# Designing an antibody Fv against ribosomal protein bL17

The target is bL17, a protein of the large subunit of the bacterial ribosome. The site is a mostly helical surface with adjoining loops, where charged side chains lie among nonpolar ones.

Target sequence: MRHRKAGRKFGRRTNPRKNLFRNLAVSLILHERMTTTLAKAKTIQPIVERLVTLAREDTDHHRRLAWAQLGDQRAVAKLFDVIAPRFVGQPGGYTRIYRIGQRRGDGAPLALIEFVA

Starting Fv: VH: EVQLQESGPSLVKPSQTLSLTCSVTGDSIALRFWSWIRKFPGNKLEYMGYILDEEMLYYHPSLKSRISITRDTSKNQYYLQLNSVTTEDTATYYCARYNSAYWGQGTSVTVSS VL: DIVLTQSPATLSVTPGDSVSLSCRASQSVYLLLHWYQQKSHESPRLLIKYANRTVSGIPSRFSGSGSGTDFTLSINSVETEDFGMYFCQQIYKESSTFGGGTKLEIK

Here is the predicted structure of the unmutated complex.
Amino acid sequence: MRHRKAGRKFGRRTNPRKNLFRNLAVSLILHERMTTTLAKAKTIQPIVERLVTLAREDTDHHRRLAWAQLGDQRAVAKLFDVIAPRFVGQPGGYTRIYRIGQRRGDGAPLALIEFVA
Amino acid sequence: EVQLQESGPSLVKPSQTLSLTCSVTGDSIALRFWSWIRKFPGNKLEYMGYILDEEMLYYHPSLKSRISITRDTSKNQYYLQLNSVTTEDTATYYCARYNSAYWGQGTSVTVSS
Amino acid sequence: DIVLTQSPATLSVTPGDSVSLSCRASQSVYLLLHWYQQKSHESPRLLIKYANRTVSGIPSRFSGSGSGTDFTLSINSVETEDFGMYFCQQIYKESSTFGGGTKLEIK
Repeated sequence: MRHRKAGRKFGRRTNPRKNLFRNLAVSLILHERMTTTLAKAKTIQPIVERLVTLAREDTDHHRRLAWAQLGDQRAVAKLFDVIAPRFVGQPGGYTRIYRIGQRRGDGAPLALIEFVA
Repeated sequence: EVQLQESGPSLVKPSQTLSLTCSVTGDSIALRFWSWIRKFPGNKLEYMGYILDEEMLYYHPSLKSRISITRDTSKNQYYLQLNSVTTEDTATYYCARYNSAYWGQGTSVTVSS
Repeated sequence: DIVLTQSPATLSVTPGDSVSLSCRASQSVYLLLHWYQQKSHESPRLLIKYANRTVSGIPSRFSGSGSGTDFTLSINSVETEDFGMYFCQQIYKESSTFGGGTKLEIK
């Protein structure tokens, strides 16, 4: 545990968390709303909102950047063709999070995240 | 530059299936949404539907029982099928890239005995 | 479906006049409204996107305004090539709809 601090130049650990949040972002883009834990919703919210900001200008370069983050052709197409156009003239605030209760077992707060328009 | 071209029959008999092709150059159909629109006599425009792929498509509710939009990415084409046509389906049919300035020139289809 | 009501149905003007065409939506479509021109035997031509954004290659005499439910296409100093049909389209819902059109004709 603590020895990783001393050897931090070898301690990059991103792939499992990156895949989780990539998959959550893809799901939100494809379905436009989803239920998850509050912690996960708060984590993906800025990720998805930055992607909407990126997609407000539709260029091949921007589509390639979104592809690199999402890894899903359908999500990229929907982000650029459908979702981002809804927010023309709006510099932010594309999603909203609602608390909707607690998960059985561990009591983790649950949330609904959705696009506001 | 993106170009779209409609092709298909100009005359179809009632109760038959109307089949149209949209050929796209200058863009890959696999990466975007693509639409069919028609204009009736009297200048009324109707949005018929769109496709990204077989799992992500939309059909106008009034056509849902008779319309099919499909694609062939190897040919860079997408297709309209409208079953059981009547004289009320007489229109100019356009293909268009979804939410864009790119429209085909249109093809006139008459449904008549 | 979202109904778009365009008025007037016909507008008769002399070249050089300035005109405004109205499009009203049955519910808010925010800024998600496009304007098209269509001349006889041609495909629709996108003039204005997202209520007020210019389109490359469209003369600057065309402009758009409005949001929500009330939208206006303005043509400053109509030219002879401007006569024809004008349509609005909402793209807010996947069930996109068009207005009934305004015919701009020479007086």

Binder residues are marked HC (heavy chain) or LC (light chain) and numbered sequentially along each chain, not by an antibody scheme. Unmarked residues belong to the target. Every structure and change in binding described here is a computed prediction, not a measurement.

Each mutant is built from and compared with the working design, the best so far. At the start, the HC loops lie along the target from Q73 to V82 and reach D58 and R63, while the LC loops meet P85, R86 and V88.

## HC L52I

What happens when leucine gives way to its isomer? The mutant underperforms by a wide margin in silico and is dropped.

HC L52, in CDR-H2, rests against R74 and A77. Isoleucine branches closer to the backbone and may fit poorly here, but the mutant yields no reliable model of the complex to confirm this.

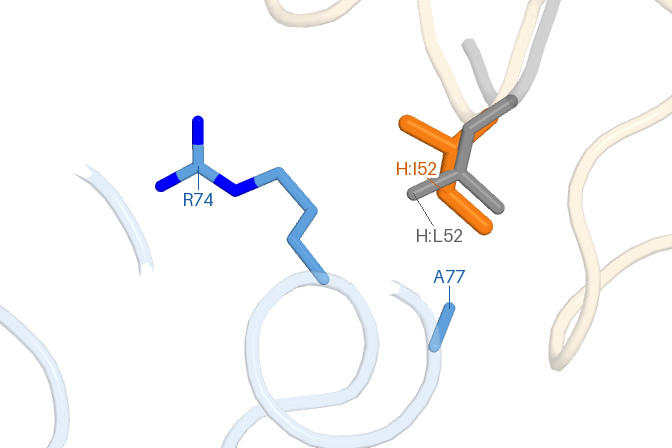
HC L52I beside target R74 and A77, with the old side chain in gray, the new one in orange and target residues in blue. The close-ups each come from a single predicted structure, whose polar contacts are dashed; the discussion ignores those that don't recur across predictions.

## HC D53Q + HC N99K

How does the Fv fare with an acid removed and a lysine added? It underperforms in silico, so the starting design stays.

In CDR-H2, HC Q53 lies against R74 as the aspartate did. In CDR-H3, HC N99 grazes D81 and P85, whereas the lysine finds no lasting partner. HC F33 also loses V82, and HC M56 loses K78. Extra positive charge may suit this arginine-rich site poorly, though neither substitution is tested alone.

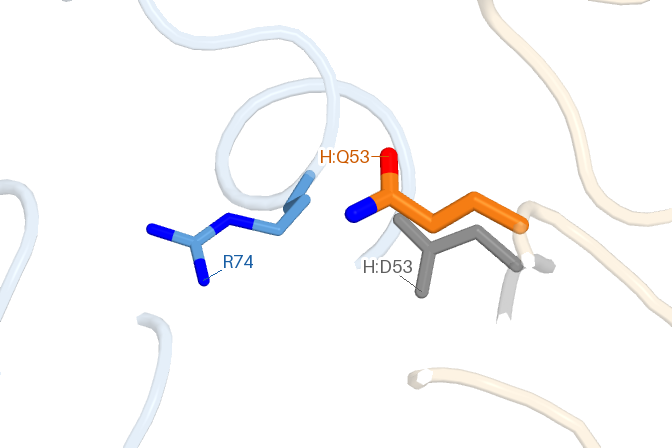
HC D53Q beside target R74.

## HC M56V + LC Y50F

What comes of trimming a side chain on each chain? In silico, the pair underperforms severely and is discarded.

Beforehand, HC M56 in CDR-H2 leans on K78, and LC Y50 in CDR-L2 covers P85 and V88. The mutant cannot be placed on the target with confidence, so contacts cannot show whether the shorter valine or the missing hydroxyl is responsible.

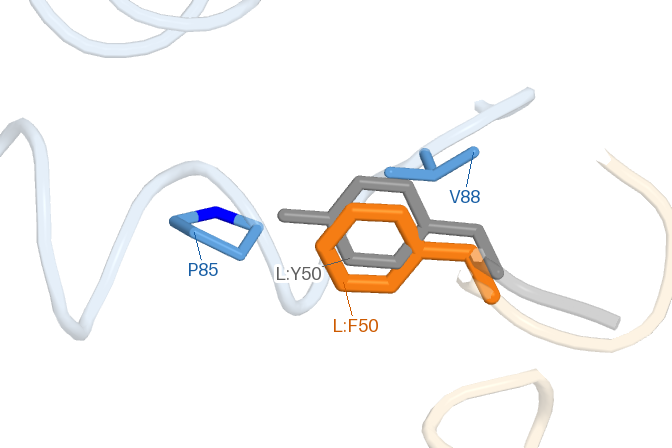
LC Y50F with target P85 and V88.

## HC D53E

Does a longer acid make a difference? The mutant performs about the same in silico and is not adopted.

HC E53 keeps the aspartate's contact with R74 and adds a salt bridge, but HC E55 loses its own bridge to that arginine. One ion pair appears simply to replace another.

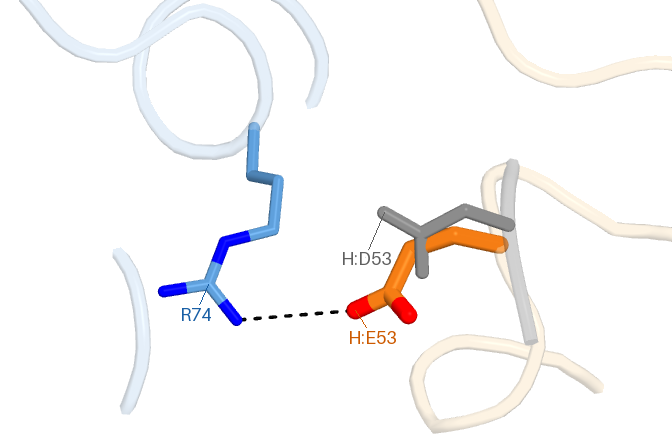
HC D53E next to target R74.

## HC F33S

What if a small polar residue replaces this CDR-H1 ring? The mutant falls far short in silico, and the phenylalanine stays.

HC F33 nestles among A77, K78, D81 and V82, with a backbone hydrogen bond to D81. Serine gives no dependable bound structure, probably because it is too small to cover that stretch of helix.

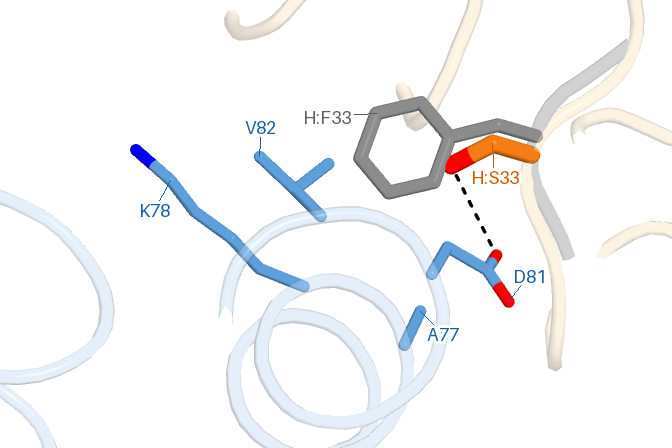
HC F33S among target A77, K78, D81 and V82.

## HC F33Y + HC M56F

How do an added hydroxyl and a new ring fare together? They greatly outperform the starting design in silico, and both enter the working design.

HC Y33 preserves the phenylalanine's contacts, including the backbone hydrogen bond. Where methionine met K78, HC F56 lies against L30 and R74, while HC D53 lets go of R74. A flat ring plausibly suits both the target leucine and the arginine's long side chain, but the gain belongs to the pair.

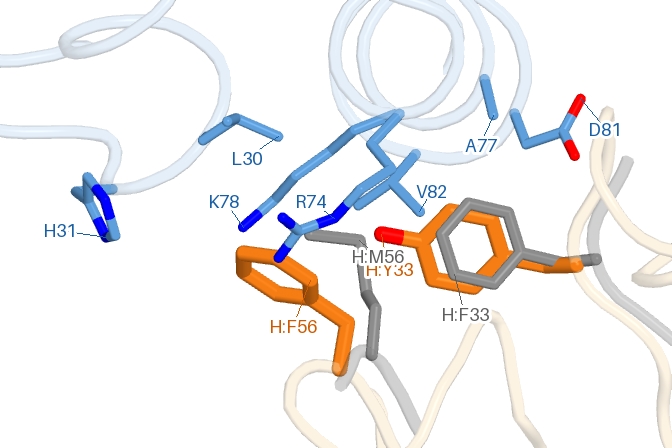
HC F33Y + HC M56F with target residues including L30, R74, K78 and D81.

## HC Y33F + HC E55P

What follows from removing that hydroxyl and putting proline in CDR-H2? This mutant underperforms heavily in silico and is set aside.

In the working design, HC Y33 sits on the helix from A77 to V82, and HC E55 forms a salt bridge with R74. No trustworthy complex emerges for the mutant. Proline removes the charge and restricts the backbone, making it a reasonable suspect, though its effect is not isolated.

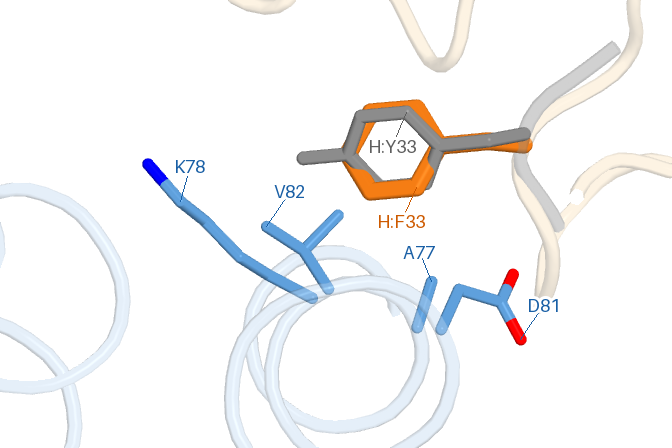
HC Y33F facing target A77, K78, D81 and V82.

## HC Y98K

How does lysine compare with tyrosine in CDR-H3? Lysine outperforms it in silico and is carried forward.

HC Y98 rests against D81, whereas HC K98 donates a hydrogen bond to that residue's backbone. HC N99 also gains a hydrogen bond to the D81 backbone, and LC R53 gains one to the R56 backbone, while LC L31 eases off V88. A flexible amine probably reaches the backbone carbonyl more readily than a rigid phenol can.

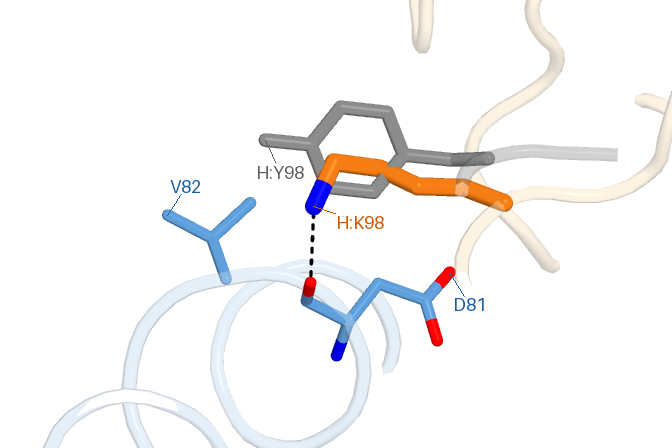
HC Y98K near target D81 and V82.

## HC L52Y

What does an aromatic ring do at HC position 52? The mutant outperforms the working design in silico and takes its place.

HC Y52 meets R74 and A77, just as leucine did. Elsewhere, HC N99 loses its hydrogen bond, and LC R53 no longer sits close to the like charge of R56. Broader coverage by the ring, or less repulsion, could explain the gain. Unlike isoleucine, tyrosine also has no branch next to the backbone.

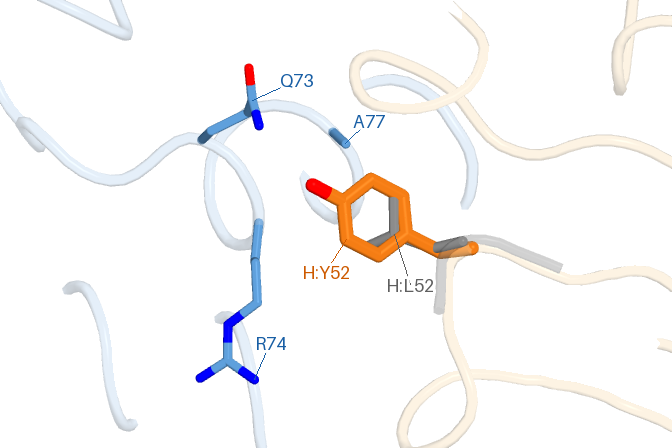
HC L52Y alongside target Q73, R74 and A77.

## HC E55Q + LC Y50I

What if an acid becomes an amide while a ring becomes aliphatic? The result is a large underperformance in silico, and neither substitution is kept.

HC Q55 only brushes R74, with the salt bridge gone. LC I50 retains V88 but loses the tyrosine's contact with P85. New backbone hydrogen bonds, between HC L31 and Q73 and between HC N99 and D81, evidently do not compensate. Either loss, or both, could be the cause.

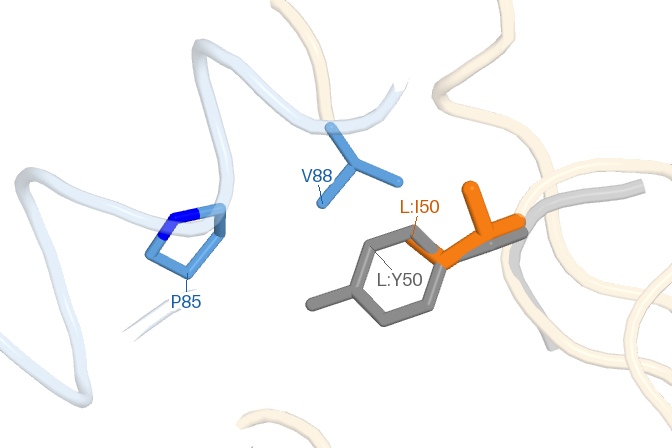
LC Y50I beside target P85 and V88.

## HC A30S

Does adding a hydroxyl here in CDR-H1 matter? The mutant is roughly level in silico, so alanine remains.

Both side chains merely skim Q73, which suggests that this position contributes little to the interface.

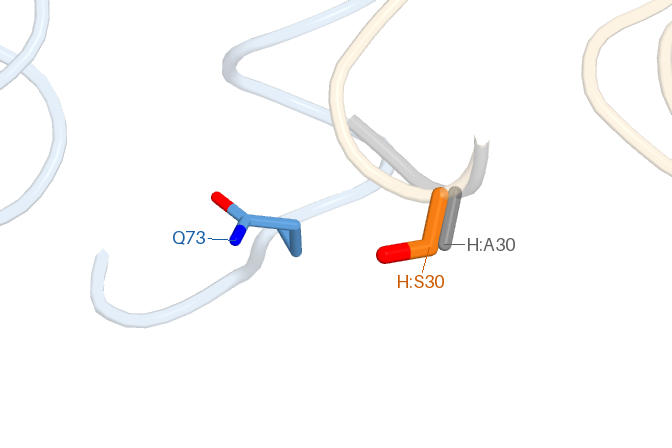
HC A30S near target Q73.

## LC L31H

How does histidine fare in place of this CDR-L1 leucine? Performance is essentially unchanged in silico, and the working design stands.

By now LC L31 has only glancing contact with V88 and G89, and histidine just grazes V88. There seems to be little packing to lose.

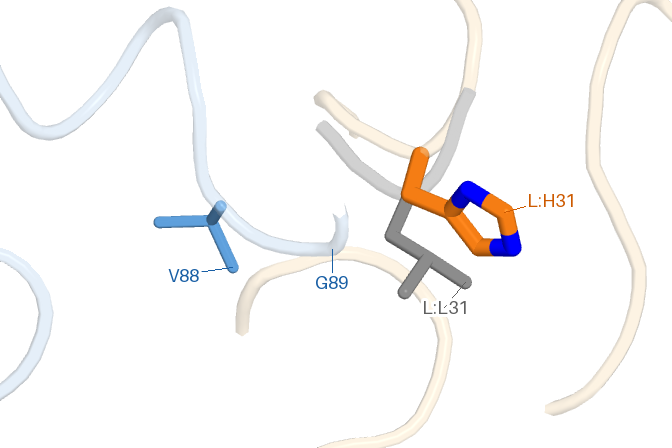
LC L31H with target V88 and G89.

## HC Y52N

What happens when asparagine replaces the CDR-H2 tyrosine? It underperforms in silico, and tyrosine is retained.

The ring lies firmly against R74 and A77, but HC N52 hardly reaches either. Together with the leucine and isoleucine results, this suggests that the position needs both bulk and a suitable shape.

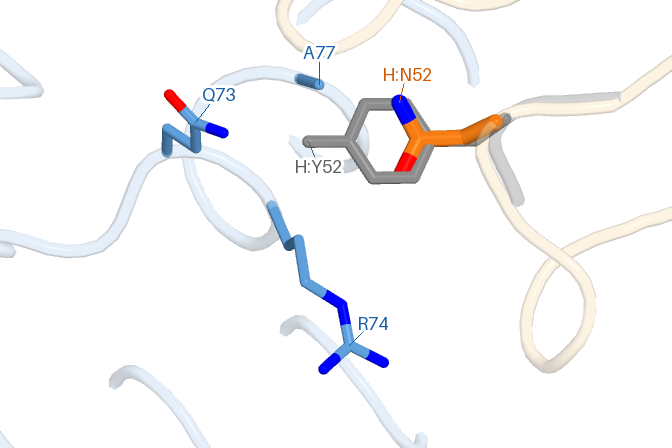
HC Y52N facing target Q73, R74 and A77.

## HC Y33F + LC Y30R

How does restoring phenylalanine play out alongside an arginine in CDR-L1? The pair about matches the working design in silico and is not taken up.

HC F33 keeps the tyrosine's contacts. LC Y30 has no stable partner, and the arginine only brushes R86 and Q90, while LC R53 again nears the like charge of R56. Unless opposing effects cancel, the HC Y33 hydroxyl is dispensable. That hints that HC M56F drives the earlier gain and HC E55P the earlier loss, without proving either.

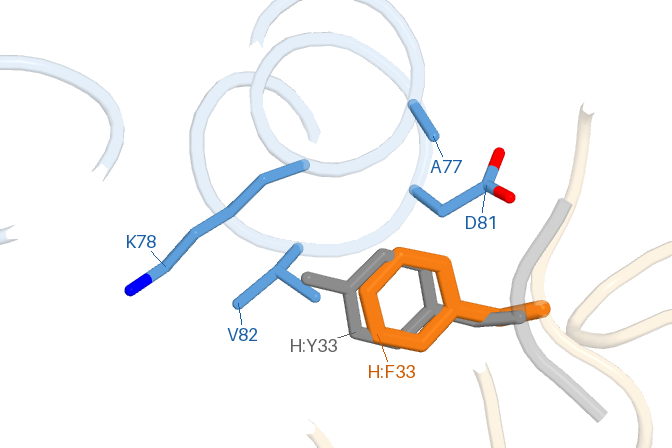
HC Y33F amid target A77, K78, D81 and V82.

## LC Y50F

What is the effect of removing only this CDR-L2 hydroxyl? The two designs are about even in silico, so tyrosine stays.

LC F50 covers P85 and V88 as tyrosine does, so the ring appears to be sufficient. This casts suspicion on valine in HC M56V + LC Y50F, although that mutant has a different background.

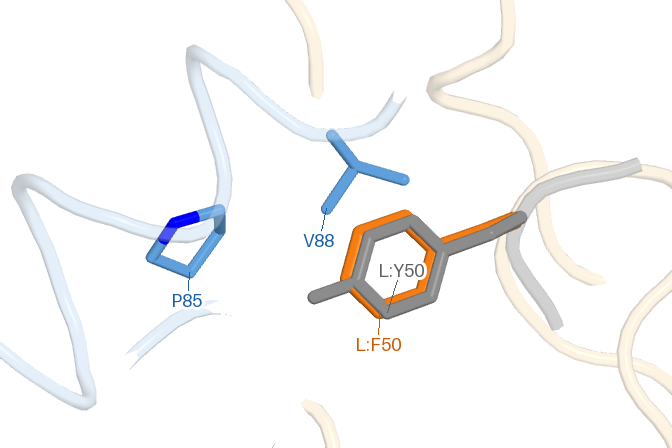
LC Y50F next to target P85 and V88.

## LC L31G

What if this side chain is removed altogether? The mutant neither outperforms nor underperforms appreciably in silico, and leucine is kept.

The faint contacts with V88 and G89 disappear. As with histidine, the result suggests a peripheral position.

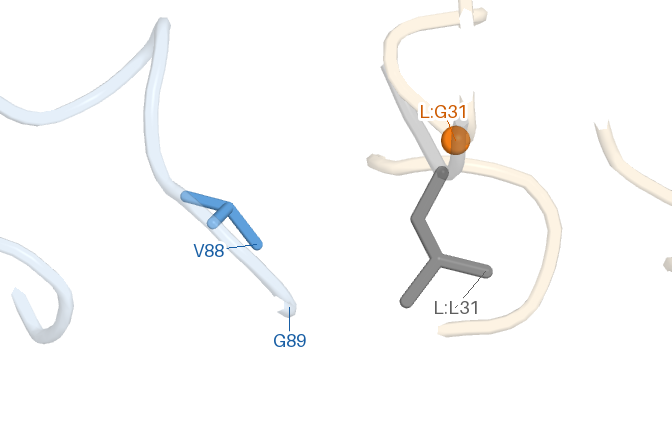
LC L31G near target V88 and G89.

## The resulting design

The best design carries HC F33Y + HC L52Y + HC M56F + HC Y98K. It far outperforms the start in silico, and its interface is predicted with confidence.

Final Fv: VH: EVQLQESGPSLVKPSQTLSLTCSVTGDSIALRYWSWIRKFPGNKLEYMGYIYDEEFLYYHPSLKSRISITRDTSKNQYYLQLNSVTTEDTATYYCARKNSAYWGQGTSVTVSS VL: DIVLTQSPATLSVTPGDSVSLSCRASQSVYLLLHWYQQKSHESPRLLIKYANRTVSGIPSRFSGSGSGTDFTLSINSVETEDFGMYFCQQIYKESSTFGGGTKLEIK

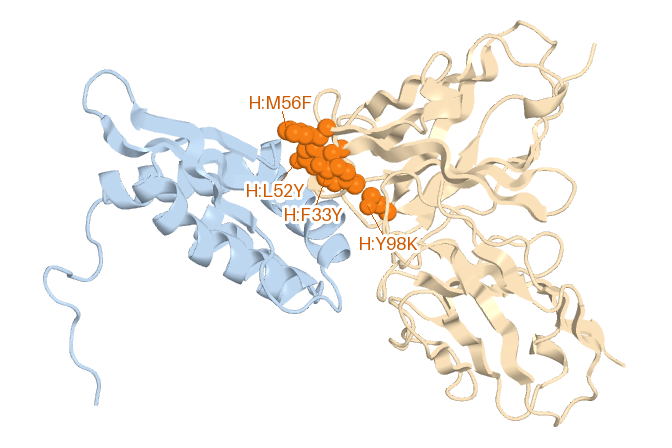
The whole final complex, with the target in pale blue, the binder in pale orange and side chains that differ from the start as orange spheres.

## What bL17 wants from a binder

The predictions favor aromatic rings laid against the target's helices. HC position 33 takes tyrosine or phenylalanine over A77, K78, D81 and V82. HC position 52 does best with tyrosine against R74 and A77, and the favored design has HC F56 against L30 and R74. LC position 50 accepts tyrosine or phenylalanine over P85 and V88.

Polar contacts surround these rings in the model. HC K98 hydrogen-bonds to the D81 backbone, and HC E55 pairs with R74, where a competing glutamate adds nothing. Salt bridges from HC R32 to D58 and D60, and from LC E94 to R86, are also present but untested. HC position 30 and LC position 31 tolerate the substitutions tried, with no predicted gain.

The predictions disfavor small polar residues at HC positions 33 and 52, and isoleucine at HC position 52. On the less certain evidence of paired substitutions, they also argue against proline or glutamine at HC position 55, valine at HC position 56, isoleucine at LC position 50, and HC D53Q + HC N99K.